A nanobody against a Deltaproteobacteria HIRAN domain-containing protein

The nanobody covered an acidic, glutamine-rich helical face and a neighbouring loop on its target, a HIRAN domain-containing protein from a Deltaproteobacteria bacterium. All structures and changes in binding described here were computed, and none was checked by experiment.

Target sequence: MSCSLIAMDFSVKLLTSQYDYMPQFYTKLVGVTFANQDGSDRQQIIEDLDDLLQQTSNVSLQLVREPQNSYDHNAIQVHDSQGRQIGYLSRSVSETLAPMMDNGIDVQCTLSQITGHSLDQNFGINIQIAY

Starting nanobody sequence: QVQLQESGGGLVQPGGSLRLSCIASGRPLGSMLVGWFRQVPGKERTFVSGIIWGIGETYYVNSVKGRFTISRDRAKNTVYLQMNSLKPEDTAVYYCAAIRKVTKEAYWGQGTQVTVSS

Here is the predicted structure of the unmutated complex.
């Protein structure tokens, strides 16, 4: 296992070469209460994913770059396995990940936990990111 | 589609107890709210008690709190309502329901009569 570091020491790797390093962290999606452009409801899609989690132990998600986003050129959408959008990564997370993805780094995303099951809450969704 | 079948109603004296059962079939309940509503003739159905199937969180209307206990058995796909210290005002048809959180789509049983009378 190797660690990816700020490679400012210029011996063997004055370059942006990748080490075999898979940092992992958890984060919560934003924008989970909005409708998609086709009118589909992100909350309903998350409810469908919650039903799926009752039957399976692992649900993969997809990260989709949105460089044309007029509010944030680093924007990263999060989709289910059928391509339906369920939200966005937060601005701070996407600032880090968008350049990496644009440079071809494979960033993996899996569903970690759905929250907000109580009657007076909206669903929230926590994901695990690894790269 | 969820199909719900209630049982356990009947005639009981004030202060008595009954246990209602609701067996679900058709599809997994997921994170639906599953529980009971009751209806007195000429009035709307009103909430009694429910349990969020996935997490087990329970809810009660104030008039039954402390007297009724809702529970679930995941293996049998069944929700129970233990009704203790029954009062004449608990007399109603009790309906089992399963309700989706986001869409509010509701599935209903046929109802079971509970009568509390001397």
């Amino acid at each position: 296992m190797s660690c990816s570091l700020i490679a400012m020491d210029f011996s063997v790797k004055l370059l942006t070469s990748q080490y075999d390093y898979m940092p992992q962290f958890y984060t919560k999606l934003v924008g989970v209460t909005f409708a998609n452009q086709d009118g589909s409801d992100r909350q309903q899609i998350i409810e469908d994913l919650d039903d799926l989690l009752q039957q399976t132990s692992n649900v993969s998600l997809q990260l989709v770059r949105e460089p044309q986003n007029s509010y944030d050129h680093n924007a990263i959408q999060v989709h289910d396995s059928q391509g339906r959008q369920i939200g966005y990564l937060s601005r701070s997370v996407s600032e880090t990940l968008a350049p990496m993805m644009d440079n071809g780094i494979d960033v993996q995303c899996t569903l970690s936990q759905i929250t907000g099951h109580s009657l007076d809450q909206n669903f929230g969704i926590n994901i695990q990111i690894a790269y | 589609q969820v199909q719900l079948q209630e049982s356990g109603g009947g005639l009981v004296q004030p202060g008595g107890s009954l246990r209602l059962s609701c067996i679900a079939s058709g599809r997994p309940l997921g994170s639906m709210l599953v529980g009971w509503f009751r209806q007195v003739p000429g009035k709307e159905r009103t909430f009694v008690s429910g349990i969020i199937w996935g997490i087990g969180e329970t809810y009660y209307v104030n008039s039954v709190k402390g007297r009724f206990t809702i529970s679930r058995d995941r293996a049998k796909n069944t929700v129970y309502l233990q009704m203790n210290s029954l009062k004449p005002e608990d007399t109603a048809v009790y309906y089992c329901a399963a309700i989706r959180k986001v869409t509010k789509e509701a599935y209903w049983g046929q109802g079971t009569q509970v009568t509390v009378s001397s």

Residues are numbered sequentially along each chain, without an antibody numbering scheme. The target's helical face included Gln43, Gln44, Glu47, Asp48, Asp50, Asp51 and Gln54, and its loop ran from Gly116 to Phe123. The binder met the helical face with CDR1 and CDR3, and reached the loop with all three CDRs. Each design was compared with the parent sequence, meaning the best one up to that point.

Design 1. I52V, in CDR2, was predicted to leave the stability of the complex about the same. The binder's Ile52 had packed against target Ser118, whereas valine lay against His117 and Leu119. The shorter side chain apparently found equivalent contact on the same loop. The parent sequence was retained.

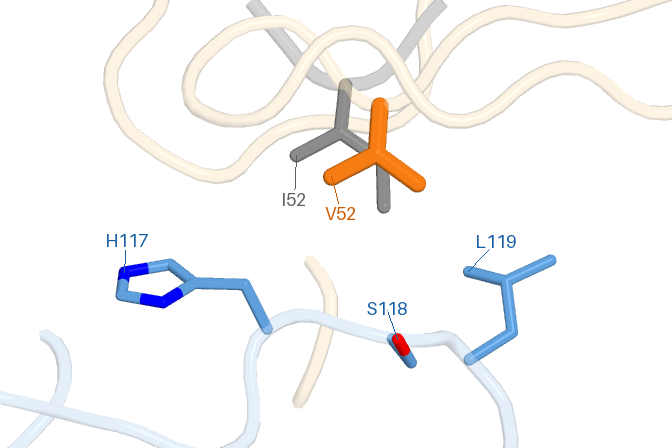
I52V beside target His117, Ser118 and Leu119, with the old side chain in gray, the new one in orange and target residues in blue. These views use one predicted model apiece and draw its polar contacts as dashes; the description keeps to bonds found in a majority of the models.

Design 2. E57Q/Y59D, both in CDR2, was predicted to destabilize the complex greatly. Binder Glu57 had hydrogen-bonded to target Ser118, which glutamine only grazed. Tyr59 had packed on target Leu119 and hydrogen-bonded to its backbone, but the short, charged aspartate made no lasting contact. The pair probably loosened the hold of CDR2 on the loop, though their shares could not be separated.

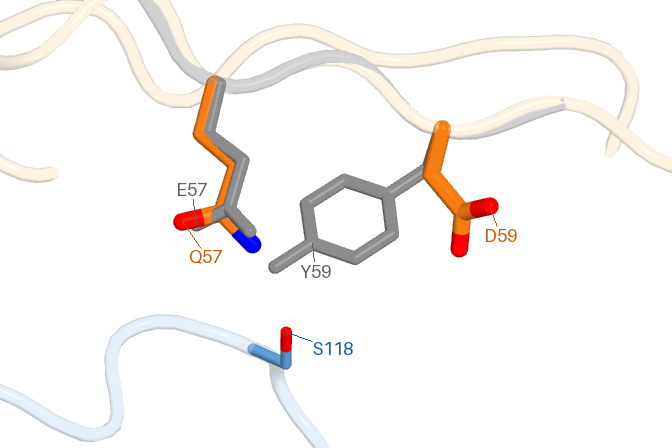
E57Q/Y59D near target Ser118, with the old binder overlaid on the new pose.

Design 3. With I52V/R100G, the prediction was a much less stable complex. Arg100, in the binder's CDR3, had lain against target Glu47 and formed salt bridges with Glu47, Asp48 and Asp51. Glycine replaced none of this, and the backbone hydrogen bonds from binder residues 101 and 102 to Glu47 also disappeared. Val52 merely brushed target His117. Since I52V alone had been neutral, the missing side chain and added flexibility at position 100 were the likelier cause.

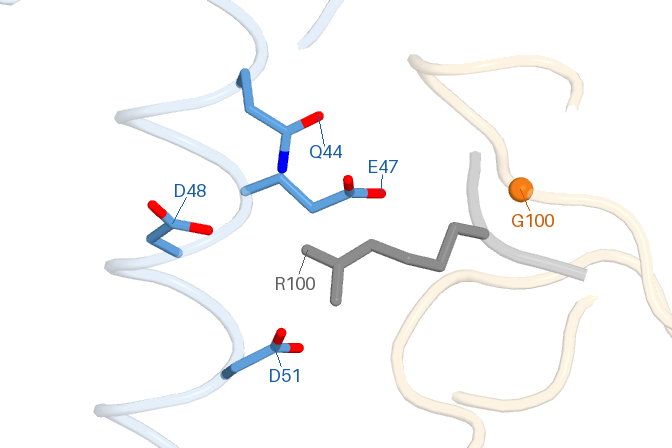
R100G with target Gln44, Glu47, Asp48 and Asp51.

Design 4. Y59L was predicted to destabilize the complex. Leucine still packed on target Leu119 but, lacking tyrosine's hydroxyl, could not hydrogen-bond to its backbone. Binder Leu33 also lost contact with Leu119. Hydrophobic contact alone seemed insufficient at position 59.

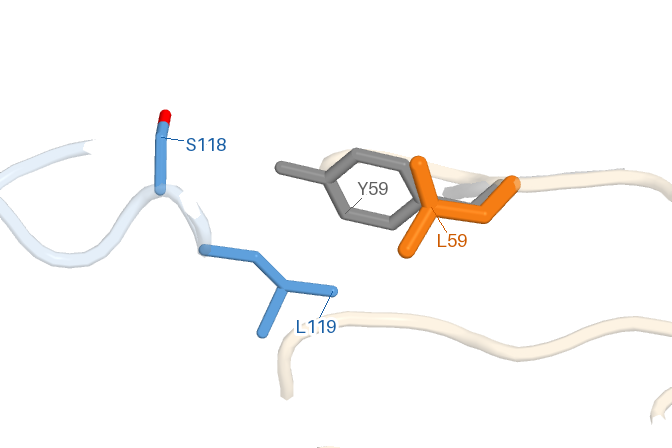
Y59L with target Ser118 and Leu119.

Design 5. A large predicted destabilization followed S31F/K101Q. In CDR1, Ser31 gave up its hydrogen bond to target Asp50, and phenylalanine packed on Asp50, Gln54 and His117. In CDR3, Lys101 had hydrogen-bonded to the backbone of target Gly116, Ser118 and Gln121, while glutamine bonded to the backbone of His117 instead and kept the contacts with Glu47 and Phe123. A lysine's charged tip can engage several carbonyls at once, so its removal was a plausible cost, but neither change was tested alone.

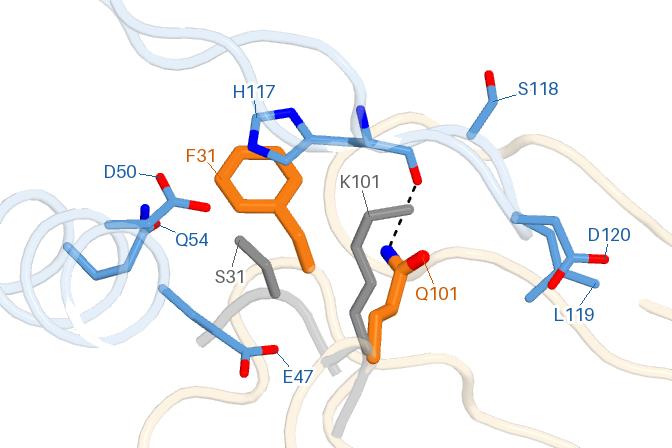
S31F/K101Q with target Glu47, Asp50, Gln54 and the loop from His117 to Asp120.

Design 6. R100F was predicted to stabilize the complex. Arginine's salt bridges to target Glu47, Asp48 and Asp51 were gone, and the phenyl ring packed against Glu47 and Asp51. Binder Ser31 gained packing and a hydrogen bond with target His117, while Lys101 shifted its packing from His117 to Leu119. Exposed salt bridges often contribute little because they compete with water, and a broad ring over the carbon portions of the acidic side chains may have offered more. This design became the parent sequence.

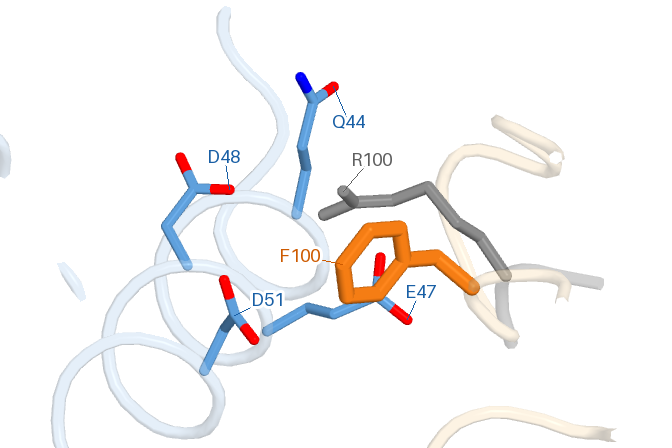
R100F with target Gln44, Glu47, Asp48 and Asp51.

Design 7. Y59L, now alongside Phe100, was predicted to destabilize the complex strongly. As before, leucine kept the packing on target Leu119 and lost the hydrogen bond to its backbone. New packing of binder Ile52 and Glu57 on target Ser118 did not compensate. The same direction of effect in both backgrounds suggested that tyrosine's reach and hydroxyl mattered.

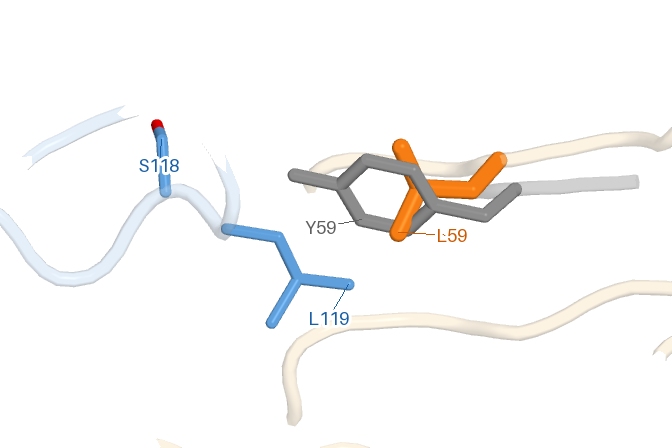
Y59L in the Phe100 background, with target Ser118 and Leu119.

Design 8. T103N, in CDR3, made no appreciable difference to predicted stability. In the parent sequence, Thr103 packed on target Gln44 and hydrogen-bonded to Glu47 through both backbone and side chain. Asparagine kept the packing and the backbone bond, losing the side-chain bond but adding a backbone bond to Gln44. The exchange looked roughly even, and threonine stayed.

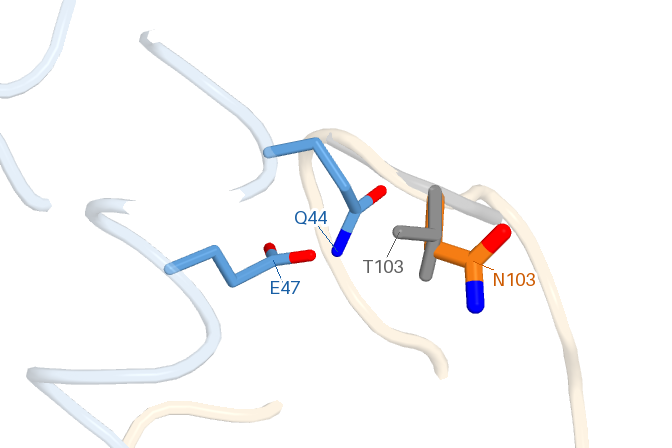
T103N with target Gln44 and Glu47.

Design 9. For F100L, the complex was predicted to be substantially destabilized. Leucine still packed on target Glu47 but no longer reached Asp51. The contacts of binder Ser31 with His117 and of Lys101 with Leu119, which had arrived with phenylalanine, also vanished. Position 100 appeared to need a side chain that spanned Glu47 and Asp51, as both arginine and phenylalanine had.

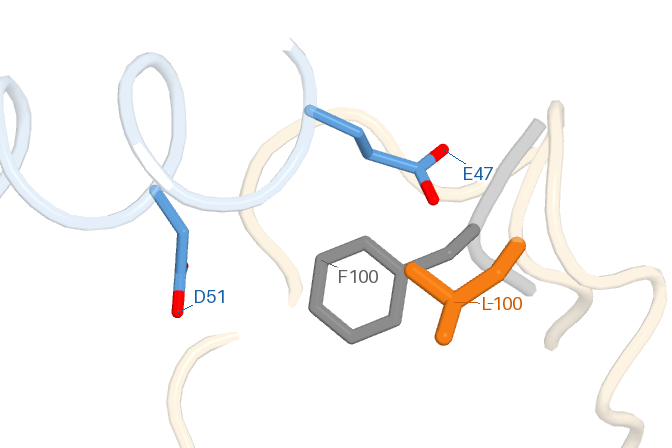
F100L with target Glu47 and Asp51.

Design 10. I52V/V102M was predicted to destabilize the complex. Val52 packed on target Leu119, as isoleucine did in this parent sequence. In CDR3, methionine kept Val102's packing on target Gln43, Gln44, Glu47 and Phe123 and its backbone bond to Glu47, adding another to Gln44. Binder Ser31 stopped packing on His117, but the contacts did not clearly explain the result. The earlier neutrality of I52V cast suspicion on the longer, more flexible methionine.

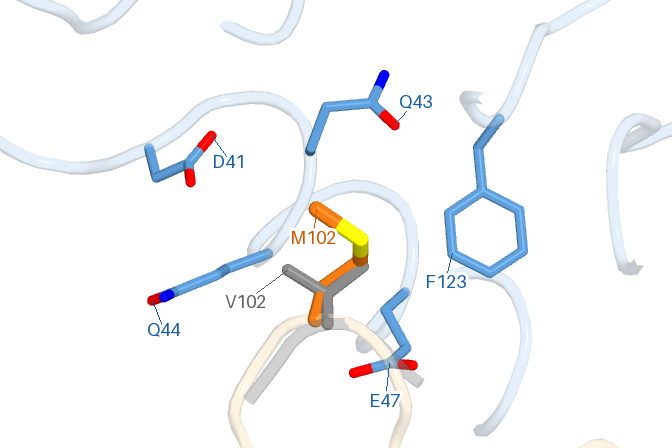
V102M with target Asp41, Gln43, Gln44, Glu47 and Phe123.

Design 11. Together, I52L/T103H were predicted to stabilize the complex. Leu52 packed on target Ser118 as well as Leu119. His103 gave up threonine's side-chain bond to target Glu47 but kept the backbone bond, packed on Gln44 and Glu47, and hydrogen-bonded to Asp48 and the backbone of Gln44. An imidazole offers both a flat face and polar nitrogens, which plausibly suited this helix. Neither change was isolated, so the gain belonged to the pair, and both entered the parent sequence.

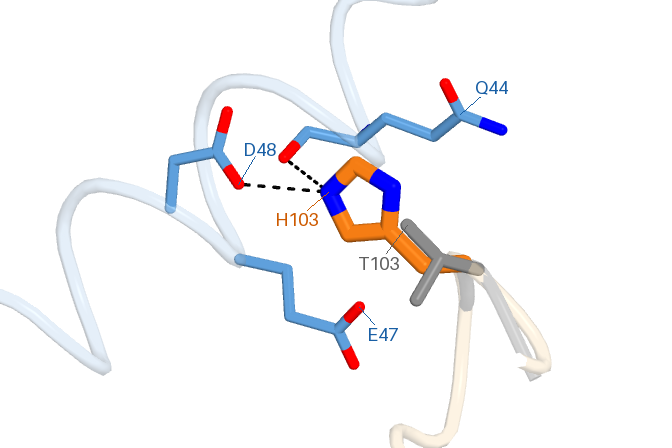
T103H with target Gln44, Glu47 and Asp48.

Design 12. R27K/V102K was predicted to destabilize the complex severely. Arg27, in CDR1, had formed a salt bridge with target Asp51, whereas lysine held no stable contact despite its like charge. Lys102 kept valine's contacts and added others with target Asn122 and Gln44, but binder Leu52 left the loop and Ser31 traded its hydrogen bond to Asp50 for bonds to Asp51. The lost salt bridge, a charge placed near Phe123, or both could have been responsible.

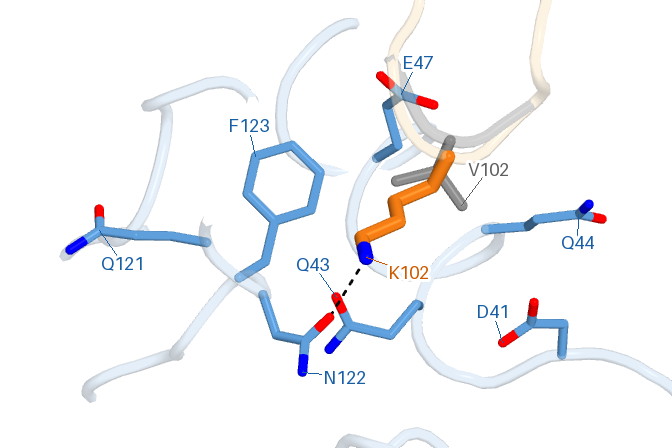
V102K with target Asp41, Gln43, Gln44, Glu47, Gln121, Asn122 and Phe123.

Design 13. The prediction for S31T/E57G was a large destabilization. Binder Ser31 and Glu57 had hydrogen-bonded to target Asp50 and Ser118, respectively. The variant could not be placed reliably on the target, so its contacts were unknown. Glycine has no side chain to reach Ser118, and threonine's extra methyl might have crowded position 31, but both explanations remained conjecture.

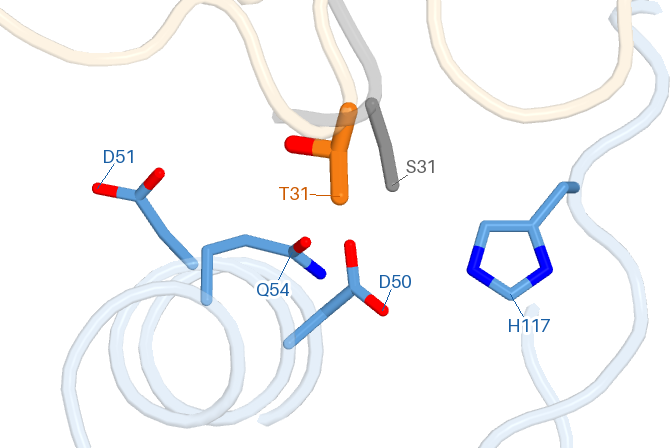
S31T near target Asp50, Asp51, Gln54 and His117, with the variant overlaid on the earlier design's pose.

Design 14. S31T/K101T was predicted to destabilize the complex heavily. Again the model settled on no trustworthy binding arrangement. Threonine was probably too short to reproduce binder Lys101's hydrogen bonds to the target loop backbone or its packing on Leu119 and Phe123. Because this design shared S31T with the previous one, the change opposite target Asp50 could also have been the cause.

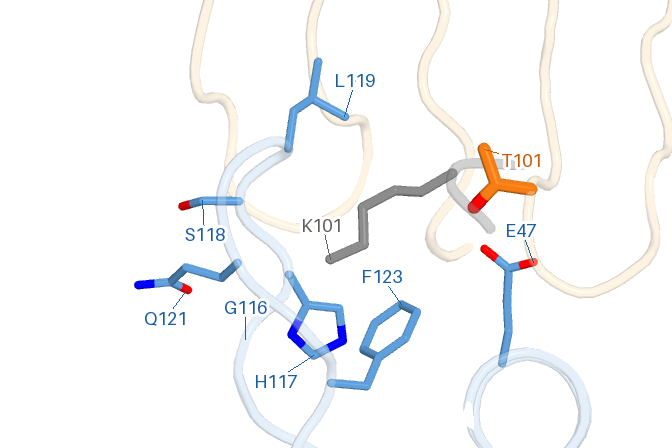
K101T near target Glu47, Gly116 to Leu119, Gln121 and Phe123, with the variant overlaid on the earlier design's pose.

Design 15. F100P brought a large predicted destabilization. Where the phenyl ring had covered target Glu47 and Asp51, proline scarcely met Glu47. Binder Ser31, Leu33 and Glu57 also lost their respective contacts with Asp50, Leu119 and Ser118. Proline's short reach and constrained backbone may have unsettled the binder well beyond CDR3.

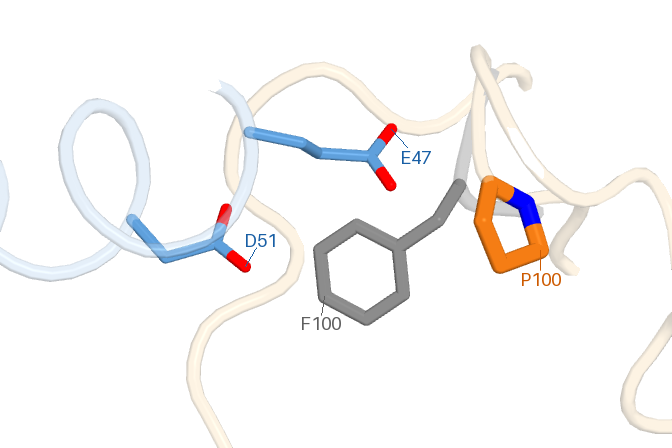
F100P with target Glu47 and Asp51.

Design 16. Y59N was predicted to leave the complex far less stable. Asparagine kept neither tyrosine's packing on target Leu119 nor the hydrogen bond to its backbone, and binder Leu52 lost contact with Ser118 and Leu119. Although polar, asparagine was apparently too short to bridge the gap. The parent sequence was retained.

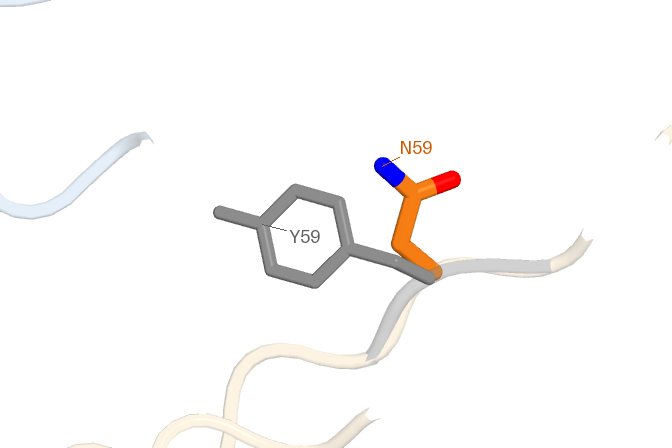
Y59N with the old binder overlaid on the new pose and no target residue close enough to be drawn.

The best sequence overall was design 11, which carried I52L/R100F/T103H. It was predicted to form a much more stable complex than the starting nanobody, and its interface was modelled with confidence.

Final nanobody sequence: QVQLQESGGGLVQPGGSLRLSCIASGRPLGSMLVGWFRQVPGKERTFVSGILWGIGETYYVNSVKGRFTISRDRAKNTVYLQMNSLKPEDTAVYYCAAIFKVHKEAYWGQGTQVTVSS

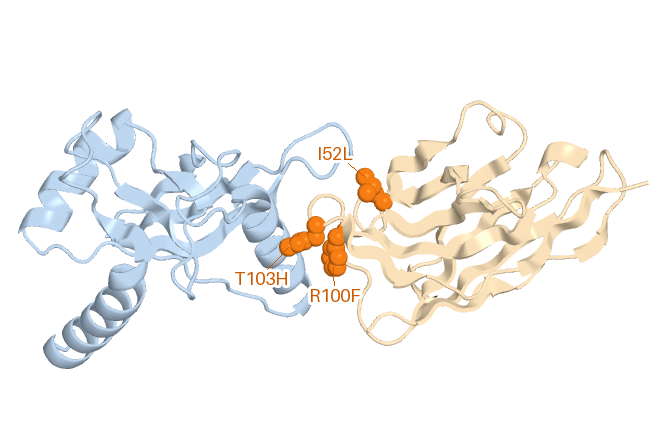
The final complex, with the target in pale blue, the binder in pale orange and the side chains that differ from the start as orange spheres.

Against the target's helical face, the predictions favored shape and reach over simply matching charge. Binder position 100 did best with a phenyl ring across Glu47 and Asp51, and poorly with leucine, proline or glycine. A compact valine was favored at 102, against Gln43, Gln44, Glu47 and Phe123. Position 103 accepted polar side chains, with histidine reaching Asp48 in the best design. The backbone of residues 101 to 103 hydrogen-bonded to Glu47, while Arg27 paired with Asp51 and Ser31 with Asp50.

Against the target's loop, the predictions favored long side chains able to bond to its backbone: Tyr59 at Leu119, and Lys101 at Gly116, Ser118 and Gln121. Aliphatic residues at binder positions 33, 52 and 55 supplied packing, with leucine at 52 favored together with His103, and Glu57 hydrogen-bonded to Ser118. The clearest changes to avoid were replacing Tyr59 with a shorter residue and shrinking Phe100. The predictions also favored keeping Arg27, Ser31, Glu57, Lys101 and Val102, though less certainly, because each was changed only alongside another residue.